Scientist: The target is a pentatricopeptide repeat-containing protein from Sapindales, possibly a single domain: MSMVGDGFVVFSAILRRGFNLDVMTFTHLIKGLFTKGRPMEATRLLNKMIVFGCRPDVVTFATLIHGLCRSDNPIVALELHEHVVNGNSKYGVTCKPNIVWYGSIIDGLCKDGFTDKAKELFSKMKGNGCW

The starting design is a 70-residue minibinder: GPEEIIRRMKKAESKEEFIRLFEQLVRELIRKYPEKLKDPDFPLKMIDELQVLFQKLWKELIERIRRRNQ

The two are predicted to dock like this:
């Protein structure tokens, strides 16, 4: 273990323990940032979550997708969706989206005029048996 | 308080002593700012500042240990 890597492991463990940082705590912070109208900071918090060794779950990603769509960021939500469903995920985790998840992104894309992307995602939803 | 703990961290001579002091620092900051922890902005900023501080002082500690072992 490199001396830099060893230090970060120690730092991460201490902060997780001291601030009681778990998946629920990070998800609460993410929701708070959306409530304050700071959607891009909510997405950056996802990266901190992973760096700190807290594994995002389907609730975490659904919270981000919903918040991004409600804050007029459906393209960012689509990008996150694609990372989550691919086996070579940036976040080291894959999740199976449900119909609410797809519907949120599709509605947001349509609202913003990205109808071709919305149609493509709708086709993927039907192909995956998600009605 | 926090400043005294940081001064002790700068002089720590082992990883174990440094780790104990950093844990103490984190507990003291949480105790000192209980209402600010409800704001999602404050924990994020504090974590960023703590990361910068920890990385700097940890590097200095590793250098002190390395020089002493020569």
């Amino acid at each position: 273990m490199s001396m830099v890597g060893d230090g970060f492991v120690v730092f991460s463990a201490i902060l997780r323990r001291g601030f009681n940082l778990d998946v629920m705590t990070f998800t609460h912070l993410i929701k708070g940032l959306f409530t304050k109208g700071r959607p891009m900071e909510a997405t950056r918090l996802l990266n901190k979550m992973i760096v700190f060794g807290c594994r995002p779950d389907v609730v975490t990603f659904a919270t981000l997708i919903h918040g991004l769509c409600r804050s007029d960021n459906p393209i960012v939500a689509l990008e996150l969706h694609e990372h989550v469903v691919n086996g070579n995920s940036k976040y080291g985790v894959t999740c199976k989206p449900n119909i609410v998840w797809y519907g949120s992104i599709i509605d947001g894309l349509c609202k913003d005029g990205f109808t071709d992307k919305a149609k493509e995602l709708f086709s993927k939803m039907k192909g995956n048996g998600c009605w | 308080g926090p400043e005294e703990i940081i001064r002790r961290m700068k002089k720590a001579e082992s990883k174990e002593e440094f780790i104990r002091l950093f844990e103490q620092l984190v507990r003291e900051l949480i105790r000192k700012y209980p209402e600010k922890l409800k704001d999602p902005d404050f924990p994020l900023k504090m974590i960023d500042e703590l990361q910068v501080l920890f990385q700097k002082l940890w590097k200095e500690l590793i250098e002190r240990i390395r020089r002493r072992n020569q």

How does it sit?

Colleague: Every structure and binding outcome here is computed rather than measured. The binder's second and third helices lay Phe22, Val26, Ile47, Leu50 and Phe54 over a hydrophobic patch around target Phe11, Leu15 and Phe19. Binder Asp39, in the connecting loop, and Asp41 and Asp48 pair with target Lys36, Arg38 and Lys48, respectively.

Scientist: With that as the parent sequence, what does I19L+D39E+D48S+F54L do?

Colleague: Predicted binding is weaker, and no reliable pose emerges. Binder Ser48 cannot keep the salt bridge to target Lys48, and position 54 loses its ring beside target Phe11. Either might matter.

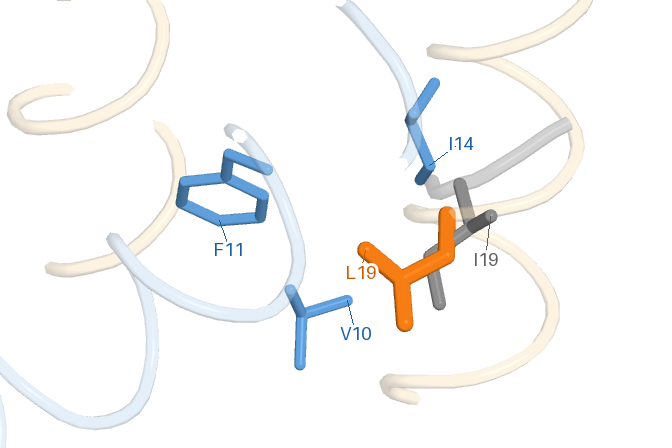
I19L near target Val10, Phe11 and Ile14, with the old side chain gray, the new orange and target residues blue. In every panel, a dashed line is a polar contact in that particular model; some don't hold up in repeat predictions, and the text doesn't count them.

Scientist: And F22Y+E23K+L50D+I62T?

Colleague: The modelled interface deteriorates sharply, leaving the placement uncertain. Plausibly, binder Asp50 puts charge against target Phe11 and Phe19, while binder Lys23 repels target Arg17, formerly a salt-bridge partner.

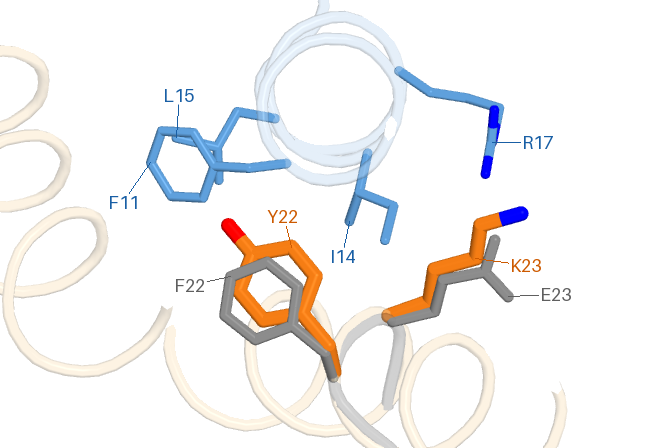
F22Y+E23K laid onto the earlier pose, beside target Phe11, Ile14, Leu15 and Arg17.

Scientist: What about I30R+P40V?

Colleague: It is predicted to boost binding, and becomes the parent sequence. Binder Arg30 still meets target Phe19 and adds a hydrogen bond to the target's Gly18 backbone. Binder Val40 reaches target Leu29 and Leu33, a hydrophobic match. Either change could be responsible.

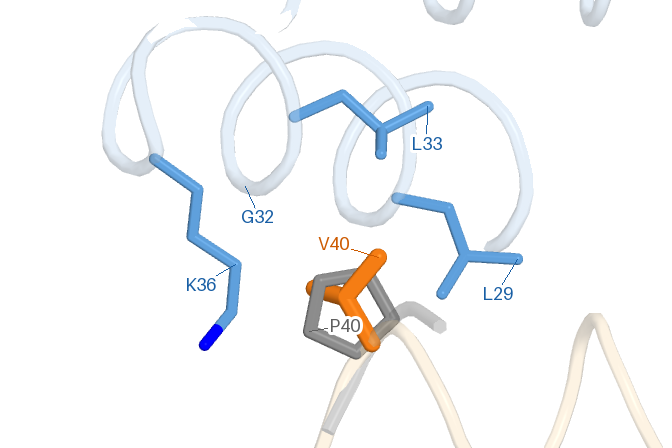
P40V beside target Leu29, Gly32, Leu33 and Lys36.

Scientist: How does D41R+L50A+Q55N fare?

Colleague: Predicted binding is much weaker, with no dependable pose. Binder Arg41 would face target Arg38, which the aspartate attracted, and binder Ala50 is probably too small to cover target Phe11 and Phe19.

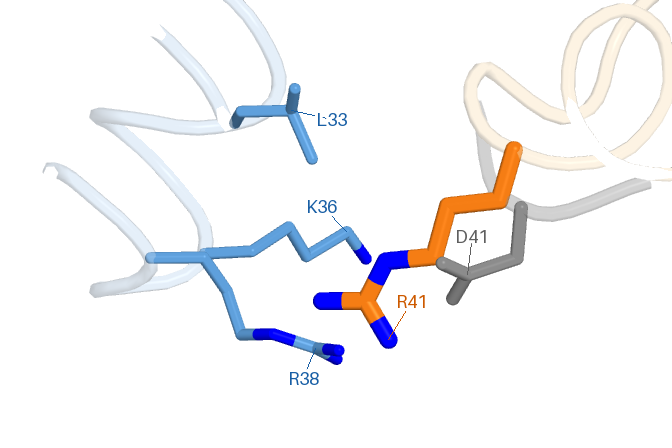
D41R beside target Leu33, Lys36 and Arg38.

Scientist: And the round with I47R+I62V?

Colleague: It is predicted to diminish binding greatly, and the binder cannot be placed reliably. Binder Ile47 lay against target Leu15, Leu21 and Phe52, a likely poor home for charge. Binder Ile62 had no consistent contact in this parent.

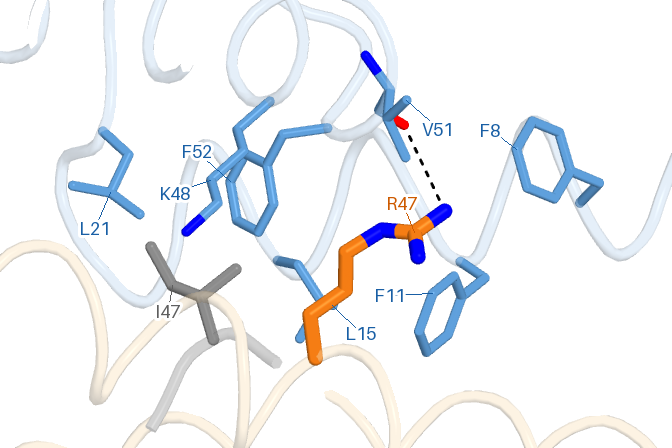
I47R among target Leu15, Leu21, Lys48 and Phe52.

Scientist: What follows from K15V+R30Y+D41H?

Colleague: The modelled interface deteriorates. Binder Val15 gives up the salt bridge to target Asp6, and binder Tyr30 loses the backbone hydrogen bond. Binder His41 hydrogen-bonds to target Arg38, perhaps a poor substitute for charge pairing.

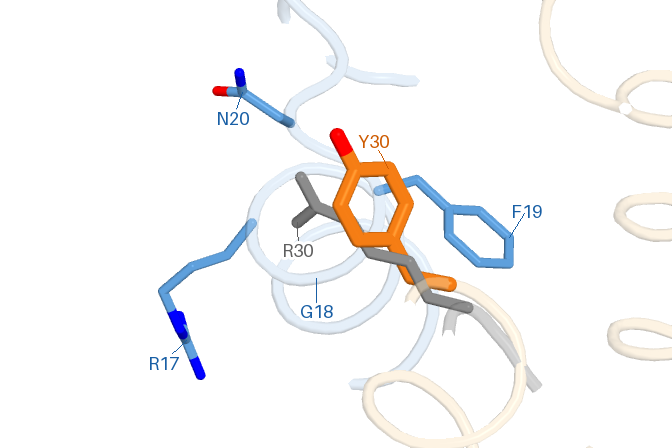
R30Y beside target Gly18 and Phe19.

Scientist: How about V40F+L44M+L50Y?

Colleague: Predicted binding is weaker. Binder Phe40 reaches target His28, but neither it nor binder Met44 retains target Leu33. Binder Tyr50 only grazes target Phe11, suggesting a poor fit in leucine's space.

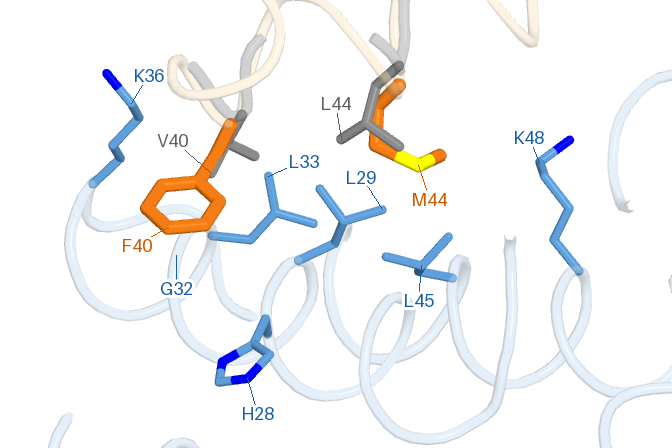
V40F+L44M near target His28, Leu29, Leu33 and Leu45.

Scientist: And V40I+D41Q+I47K?

Colleague: The modelled interface deteriorates badly, with no trustworthy arrangement. Binder position 47 again brings charge to a hydrophobic site, a plausible cause, though binder Gln41 also forfeits the salt bridge to target Arg38.

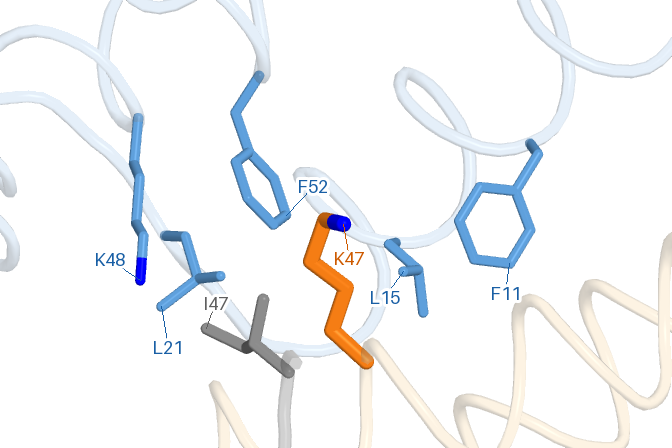
I47K among target Leu15, Leu21, Lys48 and Phe52.

Scientist: What does E23S+V26S+D39N+I47L give?

Colleague: Far weaker predicted binding, and an unresolved pose. Polar serine replaces the binder valine that lay on target Gly18 and Phe19, and the charge facing target Lys36 disappears. Leucine's own effect at binder position 47 cannot be separated out.

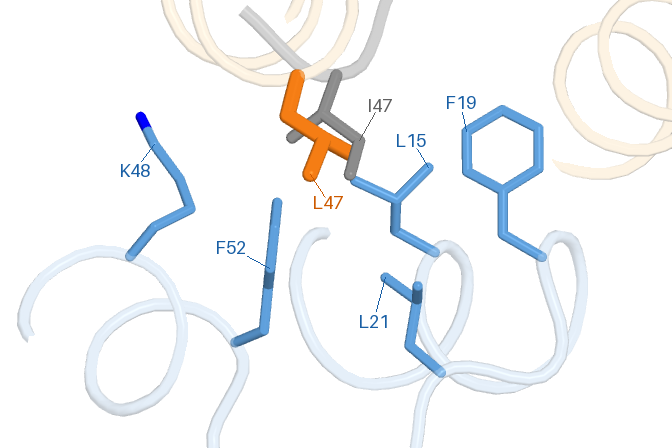
I47L among target Leu15, Phe19, Leu21 and Phe52.

Scientist: And F22L+E23F+R30I+L44I?

Colleague: These are predicted to diminish binding steeply. Binder Leu22 keeps target Ile14 but loses Phe11 and Leu15, and binder Ile30 lacks arginine's hydrogen bond. Binder Phe23 lies against target Ile14 and Arg17, apparently without compensating.

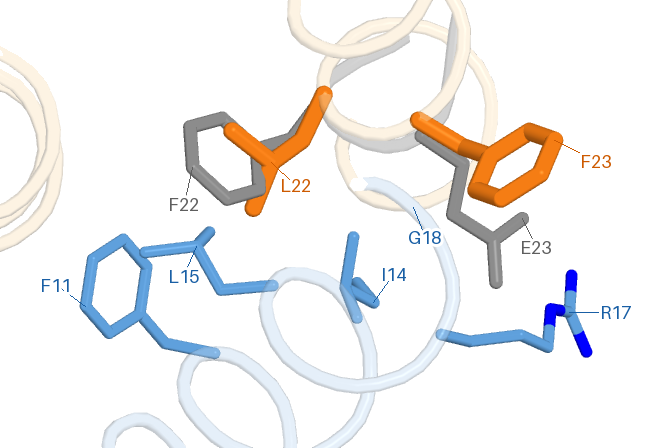
F22L+E23F beside target Phe11, Ile14, Leu15 and Arg17.

Scientist: What happens with L50M+F54I?

Colleague: Predicted binding is much weaker. Binder Met50 trades target Phe11 and Phe19 for Leu15, while binder Ile54 keeps target Phe11 but loses Gly7 and Val10. Both remain hydrophobic, so shape seems to matter.

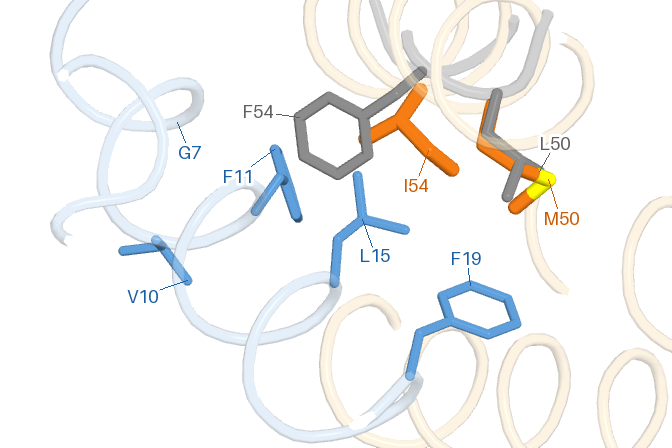
L50M+F54I near target Gly7, Val10, Phe11, Leu15 and Phe19.

Scientist: And D39W+Q51E+Q55M+R68A?

Colleague: The modelled interface improves, making this the parent sequence. Binder Met55 covers target Val4, Gly7 and Phe8, where glutamine only brushed Phe8, and binder Glu51 also gains that ring. This packing may outweigh the salt bridge lost at binder position 39. Binder position 68 has no stable contact either way.

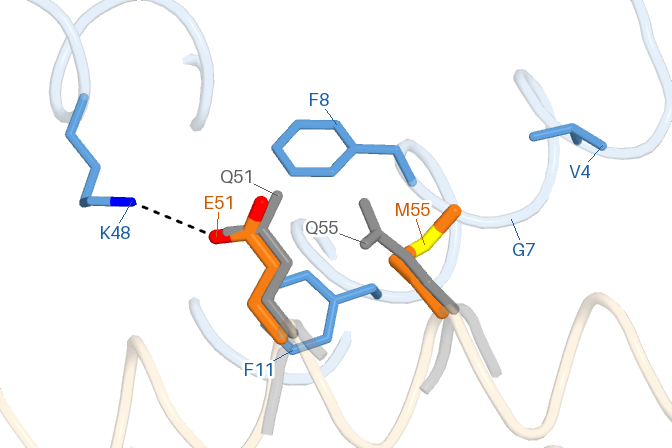
Q51E+Q55M beside target Val4, Gly7, Phe8, Phe11 and Lys48.

Scientist: What about W39D+V40G+P43F?

Colleague: Predicted binding is stronger, and all three changes carry forward. Binder Phe43 settles against target Leu21, Leu29 and Leu45, where proline hardly reached Leu29. Binder Asp39 regains target Lys36. Together these probably offset the packing lost at binder Gly40.

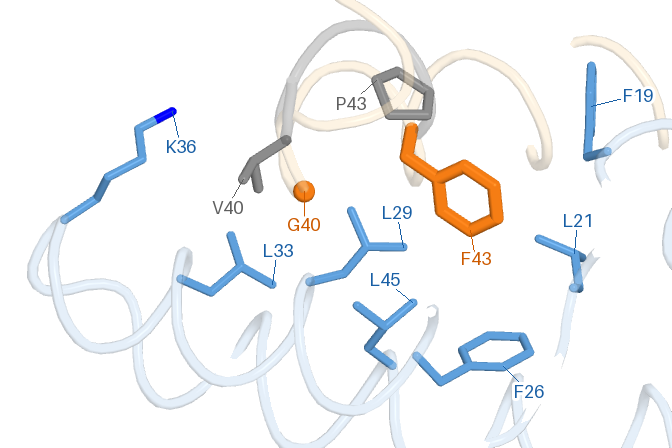
V40G+P43F among target Leu21, Leu29, Leu33 and Leu45.

Scientist: How does I19M+L44V+E51Q compare?

Colleague: It is predicted to diminish binding. Binder Met19 adds target Ile14, but the shorter binder Val44 withdraws from target Glu41 and Arg44, and binder Gln51 loses glutamate's salt bridge to target Lys48. Those losses presumably dominate.

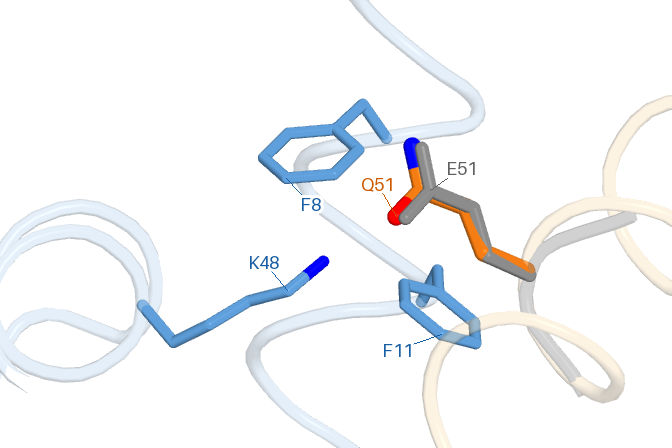
E51Q beside target Phe8, Phe11 and Lys48.

Scientist: And D39E+D41K+D48N+L50M?

Colleague: The modelled interface deteriorates. All three binder aspartates' salt bridges vanish, and binder Lys41 sits near the likewise positive target Arg38. Binder Met50 keeps leucine's contacts here, so charge is the likelier cause.

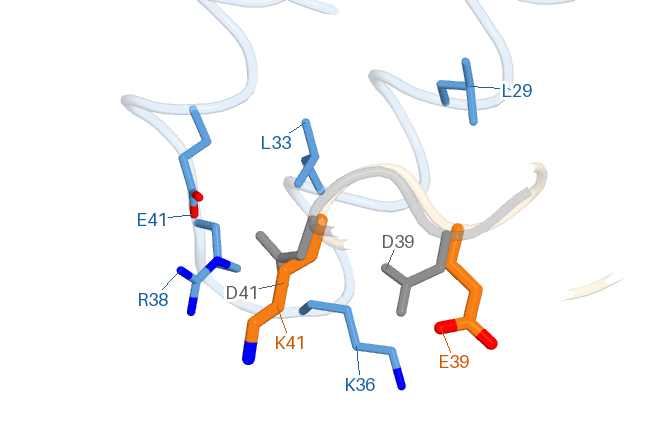
D39E+D41K near target Lys36, Arg38 and Glu41.

Scientist: What does L37I+D48E+L50F+F54S do?

Colleague: Predicted binding is far weaker. Binder Phe50 finds no lasting contact, and binder Ser54 loses target Gly7 and Val10, probably undermining the central packing. Binder Glu48 keeps only the salt bridge to target Arg44.

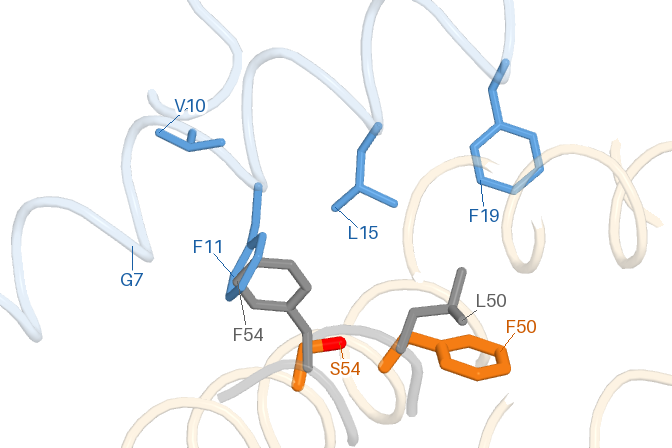
L50F+F54S near target Gly7, Val10, Phe11 and Phe19.

Scientist: And the round with G40P+L44V+E51F+M55E?

Colleague: Weaker binding is predicted. Binder Pro40 gains packing, but binder Val44 barely reaches the target, Phe51 cannot form a salt bridge, and Glu55 loses methionine's contacts, perhaps because that surface is nonpolar.

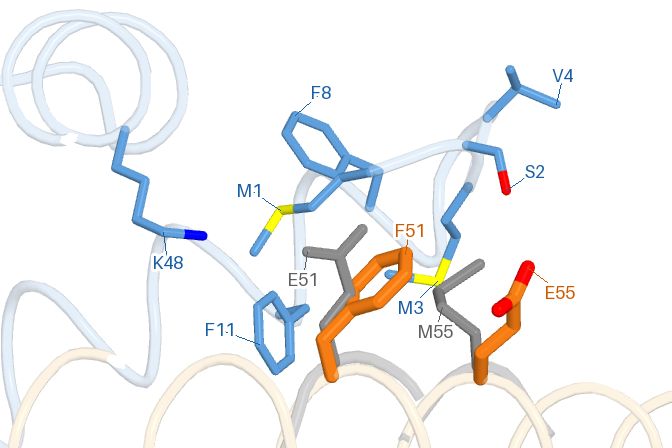
E51F+M55E near target Val4, Phe8, Phe11 and Lys48.

Scientist: How about R30N+F43W+L50I+M55T?

Colleague: The modelled interface deteriorates. Binder Trp43 extends to target Phe26, Lys48 and Phe52, but binder Asn30 loses the backbone hydrogen bond, Ile50 loses target Phe11, and binder Thr55 touches only target Met3. These losses could mask any benefit from tryptophan.

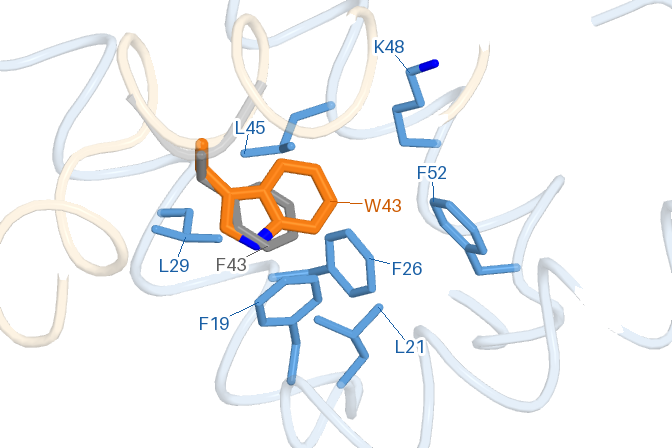
F43W among target Leu21, Phe26, Leu29, Leu45 and Phe52.

Scientist: And F43K+L44I+E51D+M55E?

Colleague: That is predicted to diminish binding substantially. Binder Lys43 merely skims the pocket phenylalanine filled, and binder Glu55 again disengages, although Asp51 keeps its salt bridge to target Lys48. Charge at two hydrophobic sites is the likely problem.

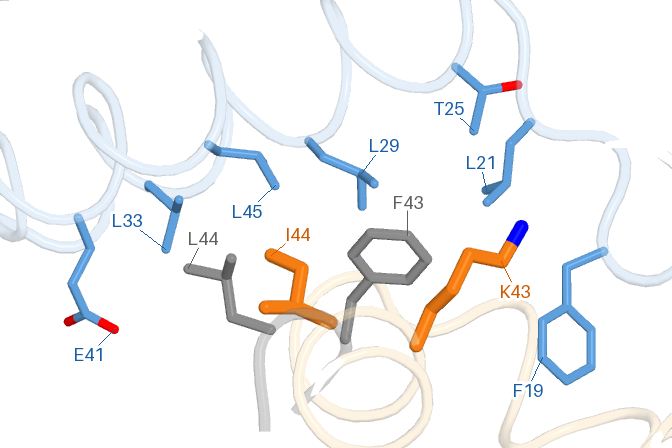
F43K+L44I near target Leu21, Leu29, Leu33 and Leu45.

Scientist: Which design comes out best overall?

Colleague: The one carrying I30R+P40G+P43F+Q51E+Q55M+R68A, with a confidently modelled interface and much stronger predicted binding than the start: GPEEIIRRMKKAESKEEFIRLFEQLVRELRRKYPEKLKDGDFFLKMIDELEVLFMKLWKELIERIRRANQ

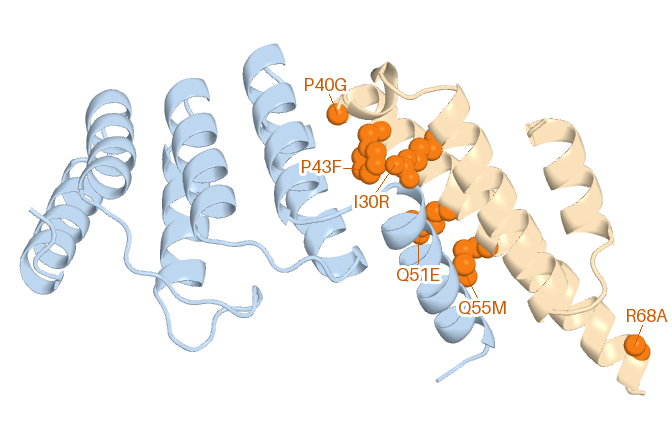
The final complex, with the target pale blue, the binder pale orange and side chains differing from the start as orange spheres.

Scientist: So what does this target want from a binder?

Colleague: The predictions favor closely fitted hydrophobic side chains over target Phe11, Leu15 and Phe19, supplied by binder Phe22, Val26, Ile47, Leu50 and Phe54. They favor extending that surface with an aromatic ring at binder position 43, leucine at 44 and methionine at 55. Around it, acids at binder positions 39, 41, 48 and 51 complement target Lys36, Arg38, Arg44 and Lys48, while binder Arg30 hydrogen-bonds to the target backbone.

They disfavor charge at binder positions 43, 47, 50 and 55, positive residues at 41, smaller side chains at 22 and 54, and every replacement tried for Leu50. Since the changes always come in groups, each single-position preference remains an inference.